Substitutions in a minibinder against glutaredoxin

A loop tryptophan is the landmark of this site on glutaredoxin, a small redox protein. Beside it lie a short strand and helices that mix hydrophobic side chains with acidic ones. The binder is a helical protein of 75 residues.

Target: MTTTTLEKIQLQIAENPILLYMKGSPKLPSCGFSAQAVQALSACGERFAYVDILQNPDIRAELPKYANWPTFPQLWVDGELVGGCDIVIEMYQRGELQQLIKETADKYRSQPAEQQ

Starting binder: MKKKELKKLLKILIKIFGKKYKKYFKSFLKRLYKHYKTKRAKYILRAAYRLFKMLGFSEKELSILFKIVKKFFYN

This is the structural model for those sequences.
Amino acid sequence: MTTTTLEKIQLQIAENPILLYMKGSPKLPSCGFSAQAVQALSACGERFAYVDILQNPDIRAELPKYANWPTFPQLWVDGELVGGCDIVIEMYQRGELQQLIKETADKYRSQPAEQQ
Amino acid sequence: MKKKELKKLLKILIKIFGKKYKKYFKSFLKRLYKHYKTKRAKYILRAAYRLFKMLGFSEKELSILFKIVKKFFYN
Repeated sequence: MTTTTLEKIQLQIAENPILLYMKGSPKLPSCGFSAQAVQALSACGERFAYVDILQNPDIRAELPKYANWPTFPQLWVDGELVGGCDIVIEMYQRGELQQLIKETADKYRSQPAEQQ
Repeated sequence: MKKKELKKLLKILIKIFGKKYKKYFKSFLKRLYKHYKTKRAKYILRAAYRLFKMLGFSEKELSILFKIVKKFFYN
């Protein structure tokens, strides 16, 4: 076990174009903020990765410092932090989240070398 | 905009708002610098607004912060 928590986070963000750090899982969210964020993200209709920070206490402790963002959930898209629950919901209500998620999924579908 | 100007902007923000927010300013400015010519910039600005509000910035402080930042990046 030679991979640091920081390296784990960096790899997760680099390897997963649409990534949600949340409390619980998409099937069983553990808090209302995570539930709302994952519901909005799921409604965009594209595949996404998640990390349950309740099952990953090292990531729960380190990600806020790495991200300079103190709360969960955290949505990361194309290597960049988008925001937490309230931002994700606002973007969904404006149609902005759907556009961002579709564009990201389309971008990475057109990059077959990335899957290697 | 040049990386040299980014460091100047960081120093200005630290002077106005205090050095305890330095890491948040640095992270925000670095991310904005990467994307300010793209449509991702508005999402970065919106996220930063929420972050600094959560950190206890008043509406006046937020107005000053984003006015200065937008002036440096967008003239």

All structures and binding changes here are computed predictions, and none has been observed experimentally.

At the outset, binder helix 2 runs past the target's Asn68 and Glu80, while helix 3 stretches from the target's Glu103 to that tryptophan, Trp69. Each variant is made from the incumbent, the best design so far, and compared with it.

1. The variant p.Leu51Met is predicted to destabilize binding. Leu51, in binder helix 3, rests against the target's Trp69. The variant cannot be placed reliably, so its contacts are unknown, but a branched leucine may suit the indole better than a flexible methionine. The starting design stays.

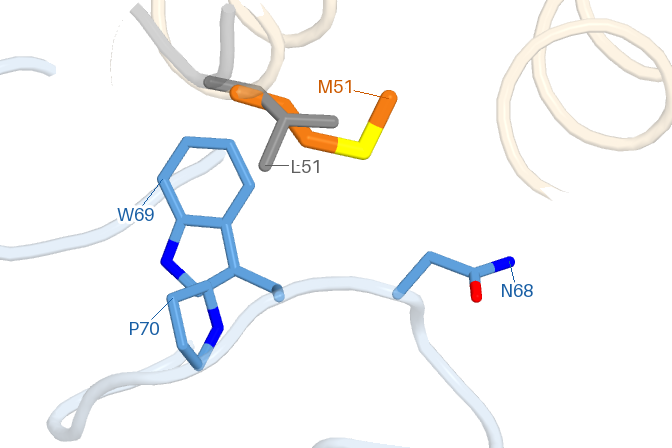
p.Leu51Met near target Asn68, Trp69 and Pro70, with the old side chain gray, the new one orange and the target's residues blue. The close-ups each come from a single predicted structure, whose polar contacts are dashed; only those that persist from model to model count as bonds in the text.

2. With p.Lys39Met/p.Arg46Tyr, the binder is expected to grip about as tightly as the incumbent. Position 39 trades a salt bridge to the target's Glu103 for contact with Glu96. Position 46 gives up a bridge to target Glu96, escapes the like charge of Arg94 and settles against Ile87. Gains and losses may cancel, and the incumbent stands.

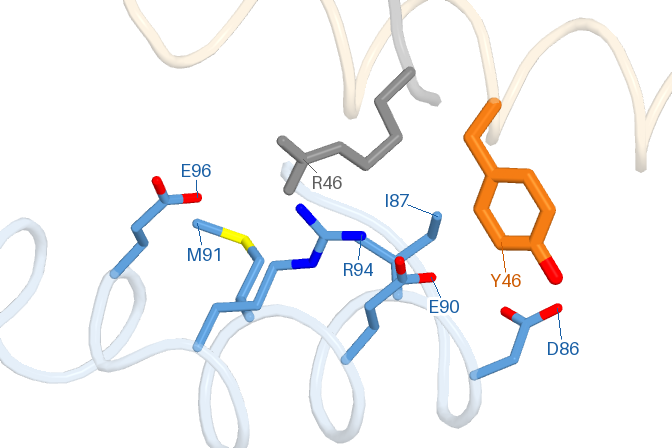
p.Arg46Tyr with target Ile87, Arg94, Glu96 and their neighbors.

3. p.Arg40Phe/p.Arg46Asn/p.Leu51Met gives a far worse predicted binder, with no dependable placement. Binder Arg40 had hydrogen-bonded to the backbone of target Val77 and touched Glu80 and Leu100, and a phenylalanine side chain cannot donate that bond. Met51 is already unfavorable alone, so the blame cannot be divided. The variant is dropped.

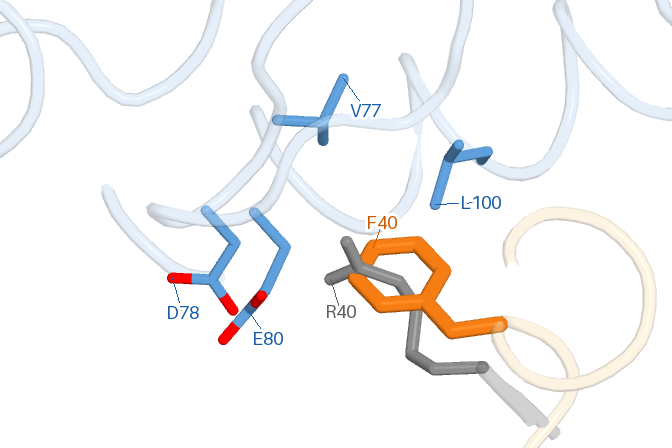
p.Arg40Phe with target Val77, Asp78, Glu80 and Leu100.

4. The variant p.Lys39Gly/p.Arg46Leu is computed to be neutral for binding. Gly39 leaves the target's Glu103 behind, while Leu46 finds target Ile87, as tyrosine did. Again, hydrophobic contact and relief from repulsion may offset the lost salt bridges. Nothing is carried forward.

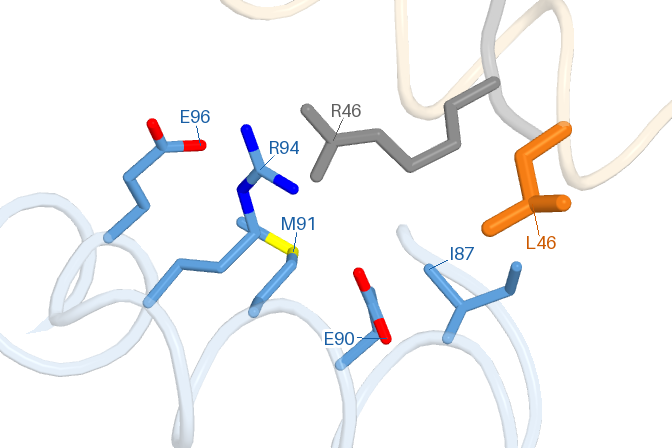
p.Arg46Leu with target Ile87, Arg94, Glu96 and their neighbors.

5. Once p.Arg31Met/p.Lys34Arg/p.Arg50Trp is made, the predicted grip is far looser. Binder Arg31 and Lys34 had paired with the target's Glu80, and Arg50 with Asp86 and Glu90. Removing positive charge opposite both acidic patches could be costly, but the variant's position is too uncertain to show this. It is discarded.

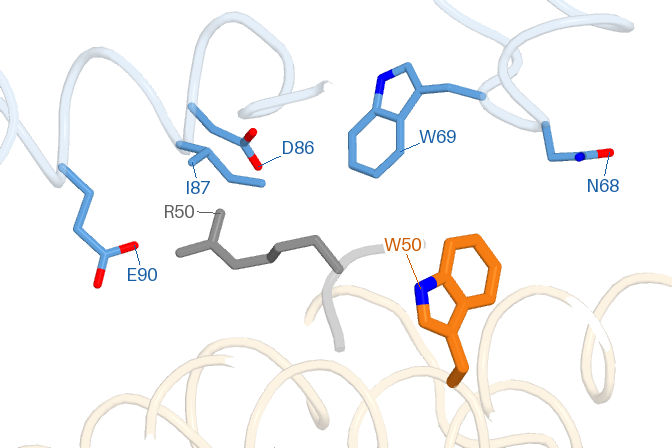
p.Arg50Trp, laid onto the earlier design's pose, with target Trp69, Asp86, Ile87 and Glu90.

6. p.Tyr24Met/p.Arg40Lys/p.Arg46Gly yields a much worse binder in the model, again without a trustworthy pose. It removes the ring lying against the target's Asn68, shortens the side chain that reached target Val77, and puts a flexible glycine in helix 3. Any of these could matter, and none is kept.

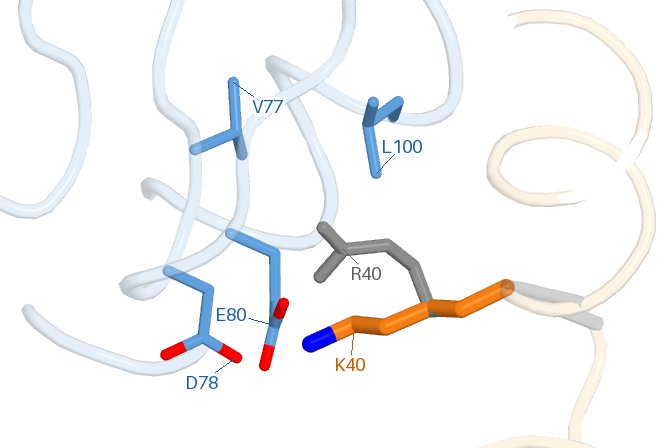
p.Arg40Lys, laid onto the earlier design's pose, with target Val77, Asp78, Glu80 and Leu100.

7. The variant p.Arg40Gln/p.Tyr43Glu/p.Arg50Gln is predicted to be strongly destabilizing for binding. Binder Tyr43 had covered the target's Met91, Glu96 and Leu100. A carboxylate probably suits that hydrophobic and acidic surface poorly, especially with both arginines gone, though no reliable pose supports the inference. The starting design remains.

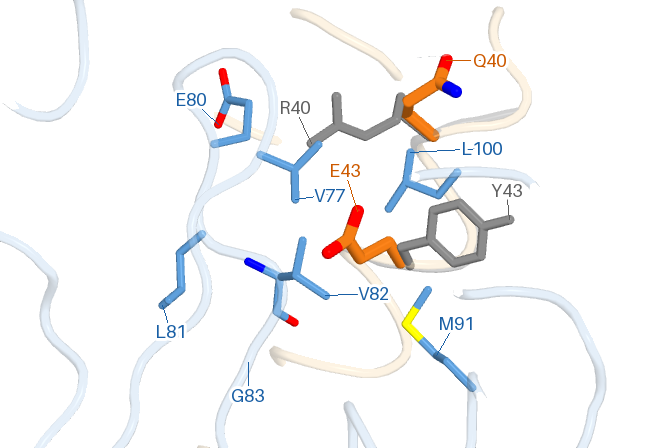
p.Tyr43Glu and p.Arg40Gln, laid onto the earlier design's pose, with target Glu80, Val82, Met91 and Leu100.

8. With p.Arg50Tyr, the binder is expected to grip far more tightly. Arg50 had formed salt bridges to the target's Asp86 and Glu90 while touching Ile87. Tyrosine lies against Asp86 and Ile87 and hydrogen-bonds to Glu90, which also gains a salt bridge from binder Arg46. The ring probably covers this surface well while its hydroxyl satisfies the acid. This becomes the incumbent.

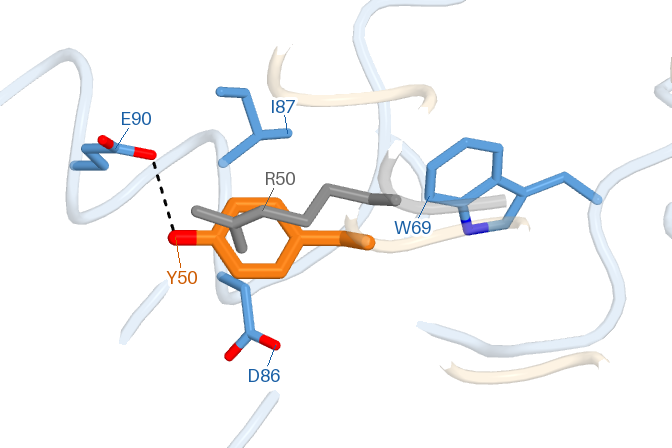
p.Arg50Tyr with target Trp69, Asp86, Ile87 and Glu90.

9. p.Ile14Val/p.Phe66Met makes a better predicted binder. These positions, in binder helices 1 and 4, have no lasting contact with the target before or after, so the interface does not explain the gain. Both substitutions are carried forward.

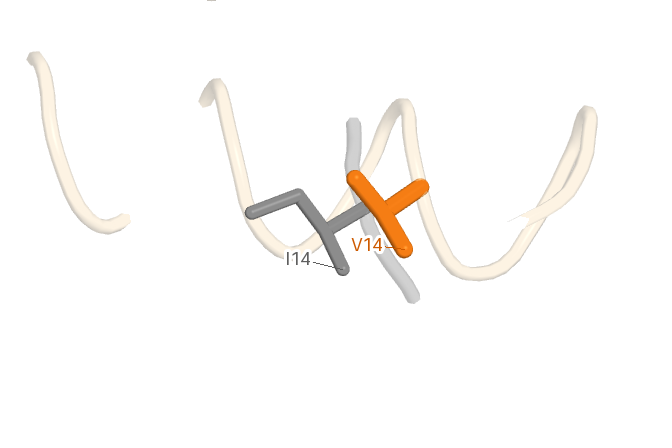
p.Ile14Val, with no target residue near enough to draw.

10. The variant p.Tyr43Trp is computed to destabilize binding severely. In the incumbent, Tyr43 touches the target's Val82, Met91 and Leu100, whereas tryptophan keeps only Met91. Binder Ala47 also loses target Ile87. The larger ring seems to seat poorly in this version of the binder, and the incumbent holds.

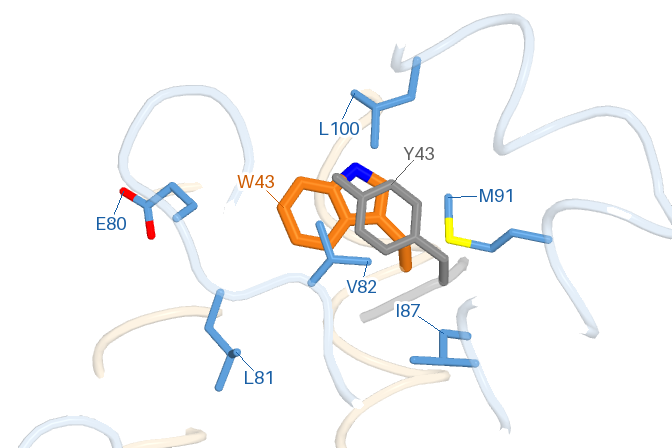
p.Tyr43Trp with target Val82, Ile87, Met91 and Leu100.

11. Once p.Lys23Asn is made, the modelled grip is looser. Lys23, in binder helix 2, leans on the target's Asn68, which the shorter asparagine only grazes. Binder Tyr43 also shifts from target Val82 toward Glu96. These losses may account for the decline in this setting, and the variant is set aside.

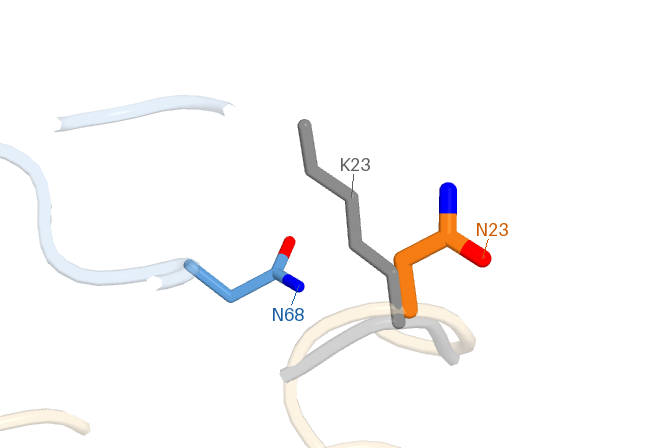
p.Lys23Asn beside target Asn68.

12. p.Leu9Ala/p.Lys23Asn/p.His35Gln gives a far worse predicted binder. Asn23 again only brushes the target's Asn68, and Gln35 loses the hydrogen bond that histidine made to target Glu80. Binder Tyr43 slips off target Val82 and Leu100. Position 9 lies away from the interface, though shrinking it could disturb the binder's fold. The causes are not separable, and the incumbent stays.

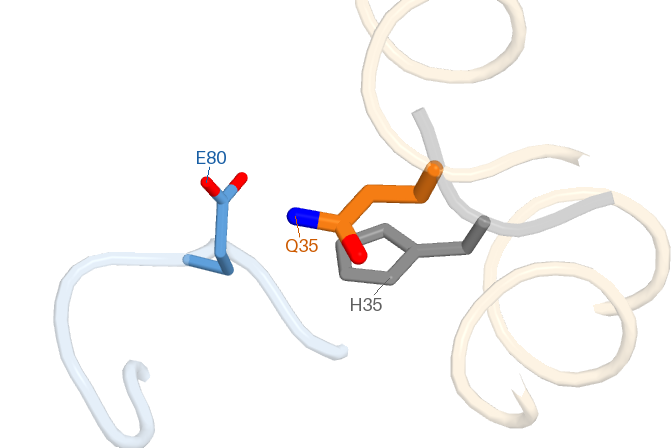
p.His35Gln beside target Glu80.

13. The variant p.Lys23Asn/p.Tyr43Trp/p.Ala48Gly is predicted to stabilize binding, although the first two substitutions were each unfavorable alone. Asn23 still scarcely reaches the target's Asn68, but Trp43 now holds target Val82 as well as Met91. Position 48 has no stable target contact. Glycine there might let helix 3 accommodate the indole, but it is never tested alone, so the credit belongs to the combination. All three enter the incumbent.

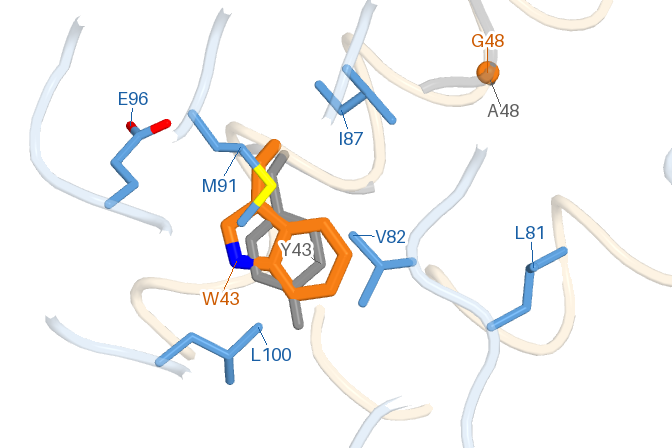
p.Tyr43Trp and p.Ala48Gly with target Val82, Ile87, Met91 and Leu100.

14. With p.Ser27Asn/p.Arg40Lys/p.Tyr50Trp, the expected grip is much looser. Asn27 keeps the target's Asn68, Lys40 gains a salt bridge to target Asp78, and Trp50 reproduces tyrosine's contacts. Binder Arg46 does lose its bridge to target Glu90, but other bridges form, so the contacts hardly explain so large a drop. The variant is not kept.

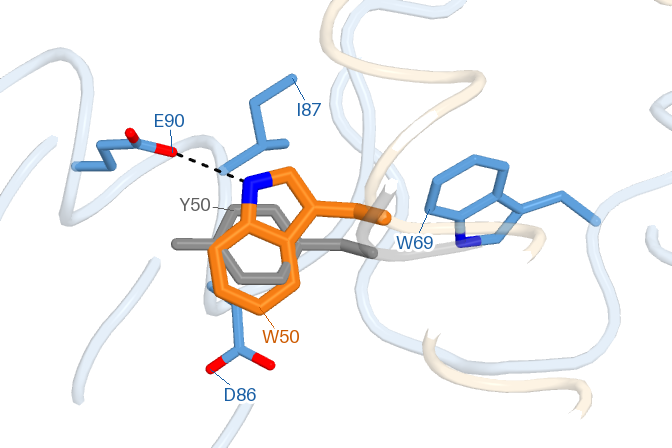
p.Tyr50Trp with target Trp69, Asp86, Ile87 and Glu90.

15. p.Tyr50Lys/p.Met54Arg produces a worse binder by prediction. Lys50 forms a salt bridge to the target's Glu90. Arg54 forms one to target Asp86 and keeps Thr71, but gives up methionine's contact with Trp69. Binder Lys39 also loses target Glu103. The new charge pairs apparently do not repay what is lost, and the incumbent stands.

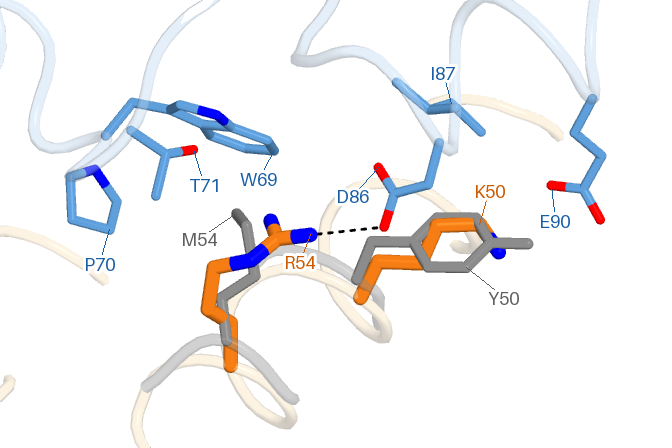
p.Tyr50Lys and p.Met54Arg with target Trp69, Thr71, Asp86, Ile87 and Glu90.

16. The variant p.Ile68Leu/p.Tyr74Phe is computed to be neutral for binding. Both substitutions are conservative and sit in binder helix 4, without sustained target contact before or after. Neither is adopted.

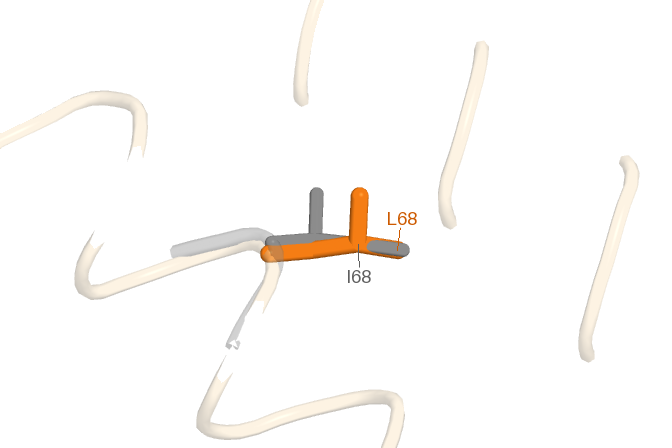
p.Ile68Leu, with no target residue near enough to draw.

17. Once p.Phe25Ile/p.His35Gln is made, the predicted grip is about as tight as the incumbent's. Binder position 25 stays out of the interface, and Gln35 lets go of the target's Glu80. The histidine's hydrogen bond therefore looks dispensable here, unless Ile25 compensates. The incumbent is retained.

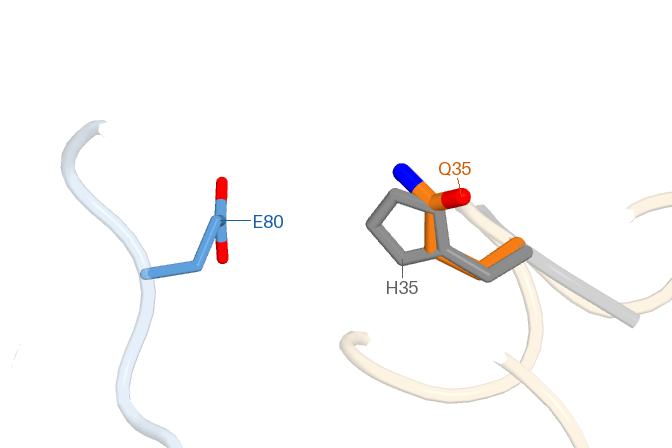
p.His35Gln beside target Glu80.

The best design overall is variant 13, which carries p.Ile14Val/p.Lys23Asn/p.Tyr43Trp/p.Ala48Gly/p.Arg50Tyr/p.Phe66Met. It is predicted to bind far better than the start, and its interface is modelled with confidence.

Final binder: MKKKELKKLLKILVKIFGKKYKNYFKSFLKRLYKHYKTKRAKWILRAGYYLFKMLGFSEKELSILMKIVKKFFYN

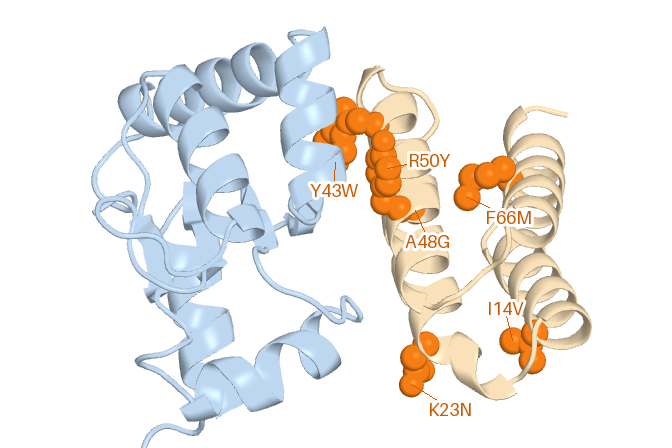
The final complex, with the target pale blue, the binder pale orange and the side chains that differ from the start as orange spheres.

The predictions favor a binder whose helix 3 presents aromatic and hydrophobic side chains to the target, with charges around them. The clearest preference is for tyrosine at binder position 50, covering target Asp86 and Ile87 and hydrogen-bonding to Glu90. Position 43 favors an aromatic ring over target Val82 and Met91, with tryptophan succeeding only alongside Asn23 and Gly48. Binder Leu51 and Met54 supply nonpolar contact with the target's Trp69 loop.

At the margins, binder Tyr24 and Ser27 meet target Asn68, Lys34 and His35 meet Glu80, Lys39 pairs with Glu103, and Arg46 pairs with Glu90 and Glu96. Positions 35, 39 and 46 tolerate replacement in some combinations.

The predictions argue against methionine at binder position 51 and against trading the ring at 50 and methionine at 54 for extra salt bridges. Every variant that replaces binder Arg40, puts tryptophan at 50 or puts an acid at 43 also fares badly, though always in company with other changes. Substitutions are best judged in context, since two that are predicted to weaken binding alone both belong to the best design.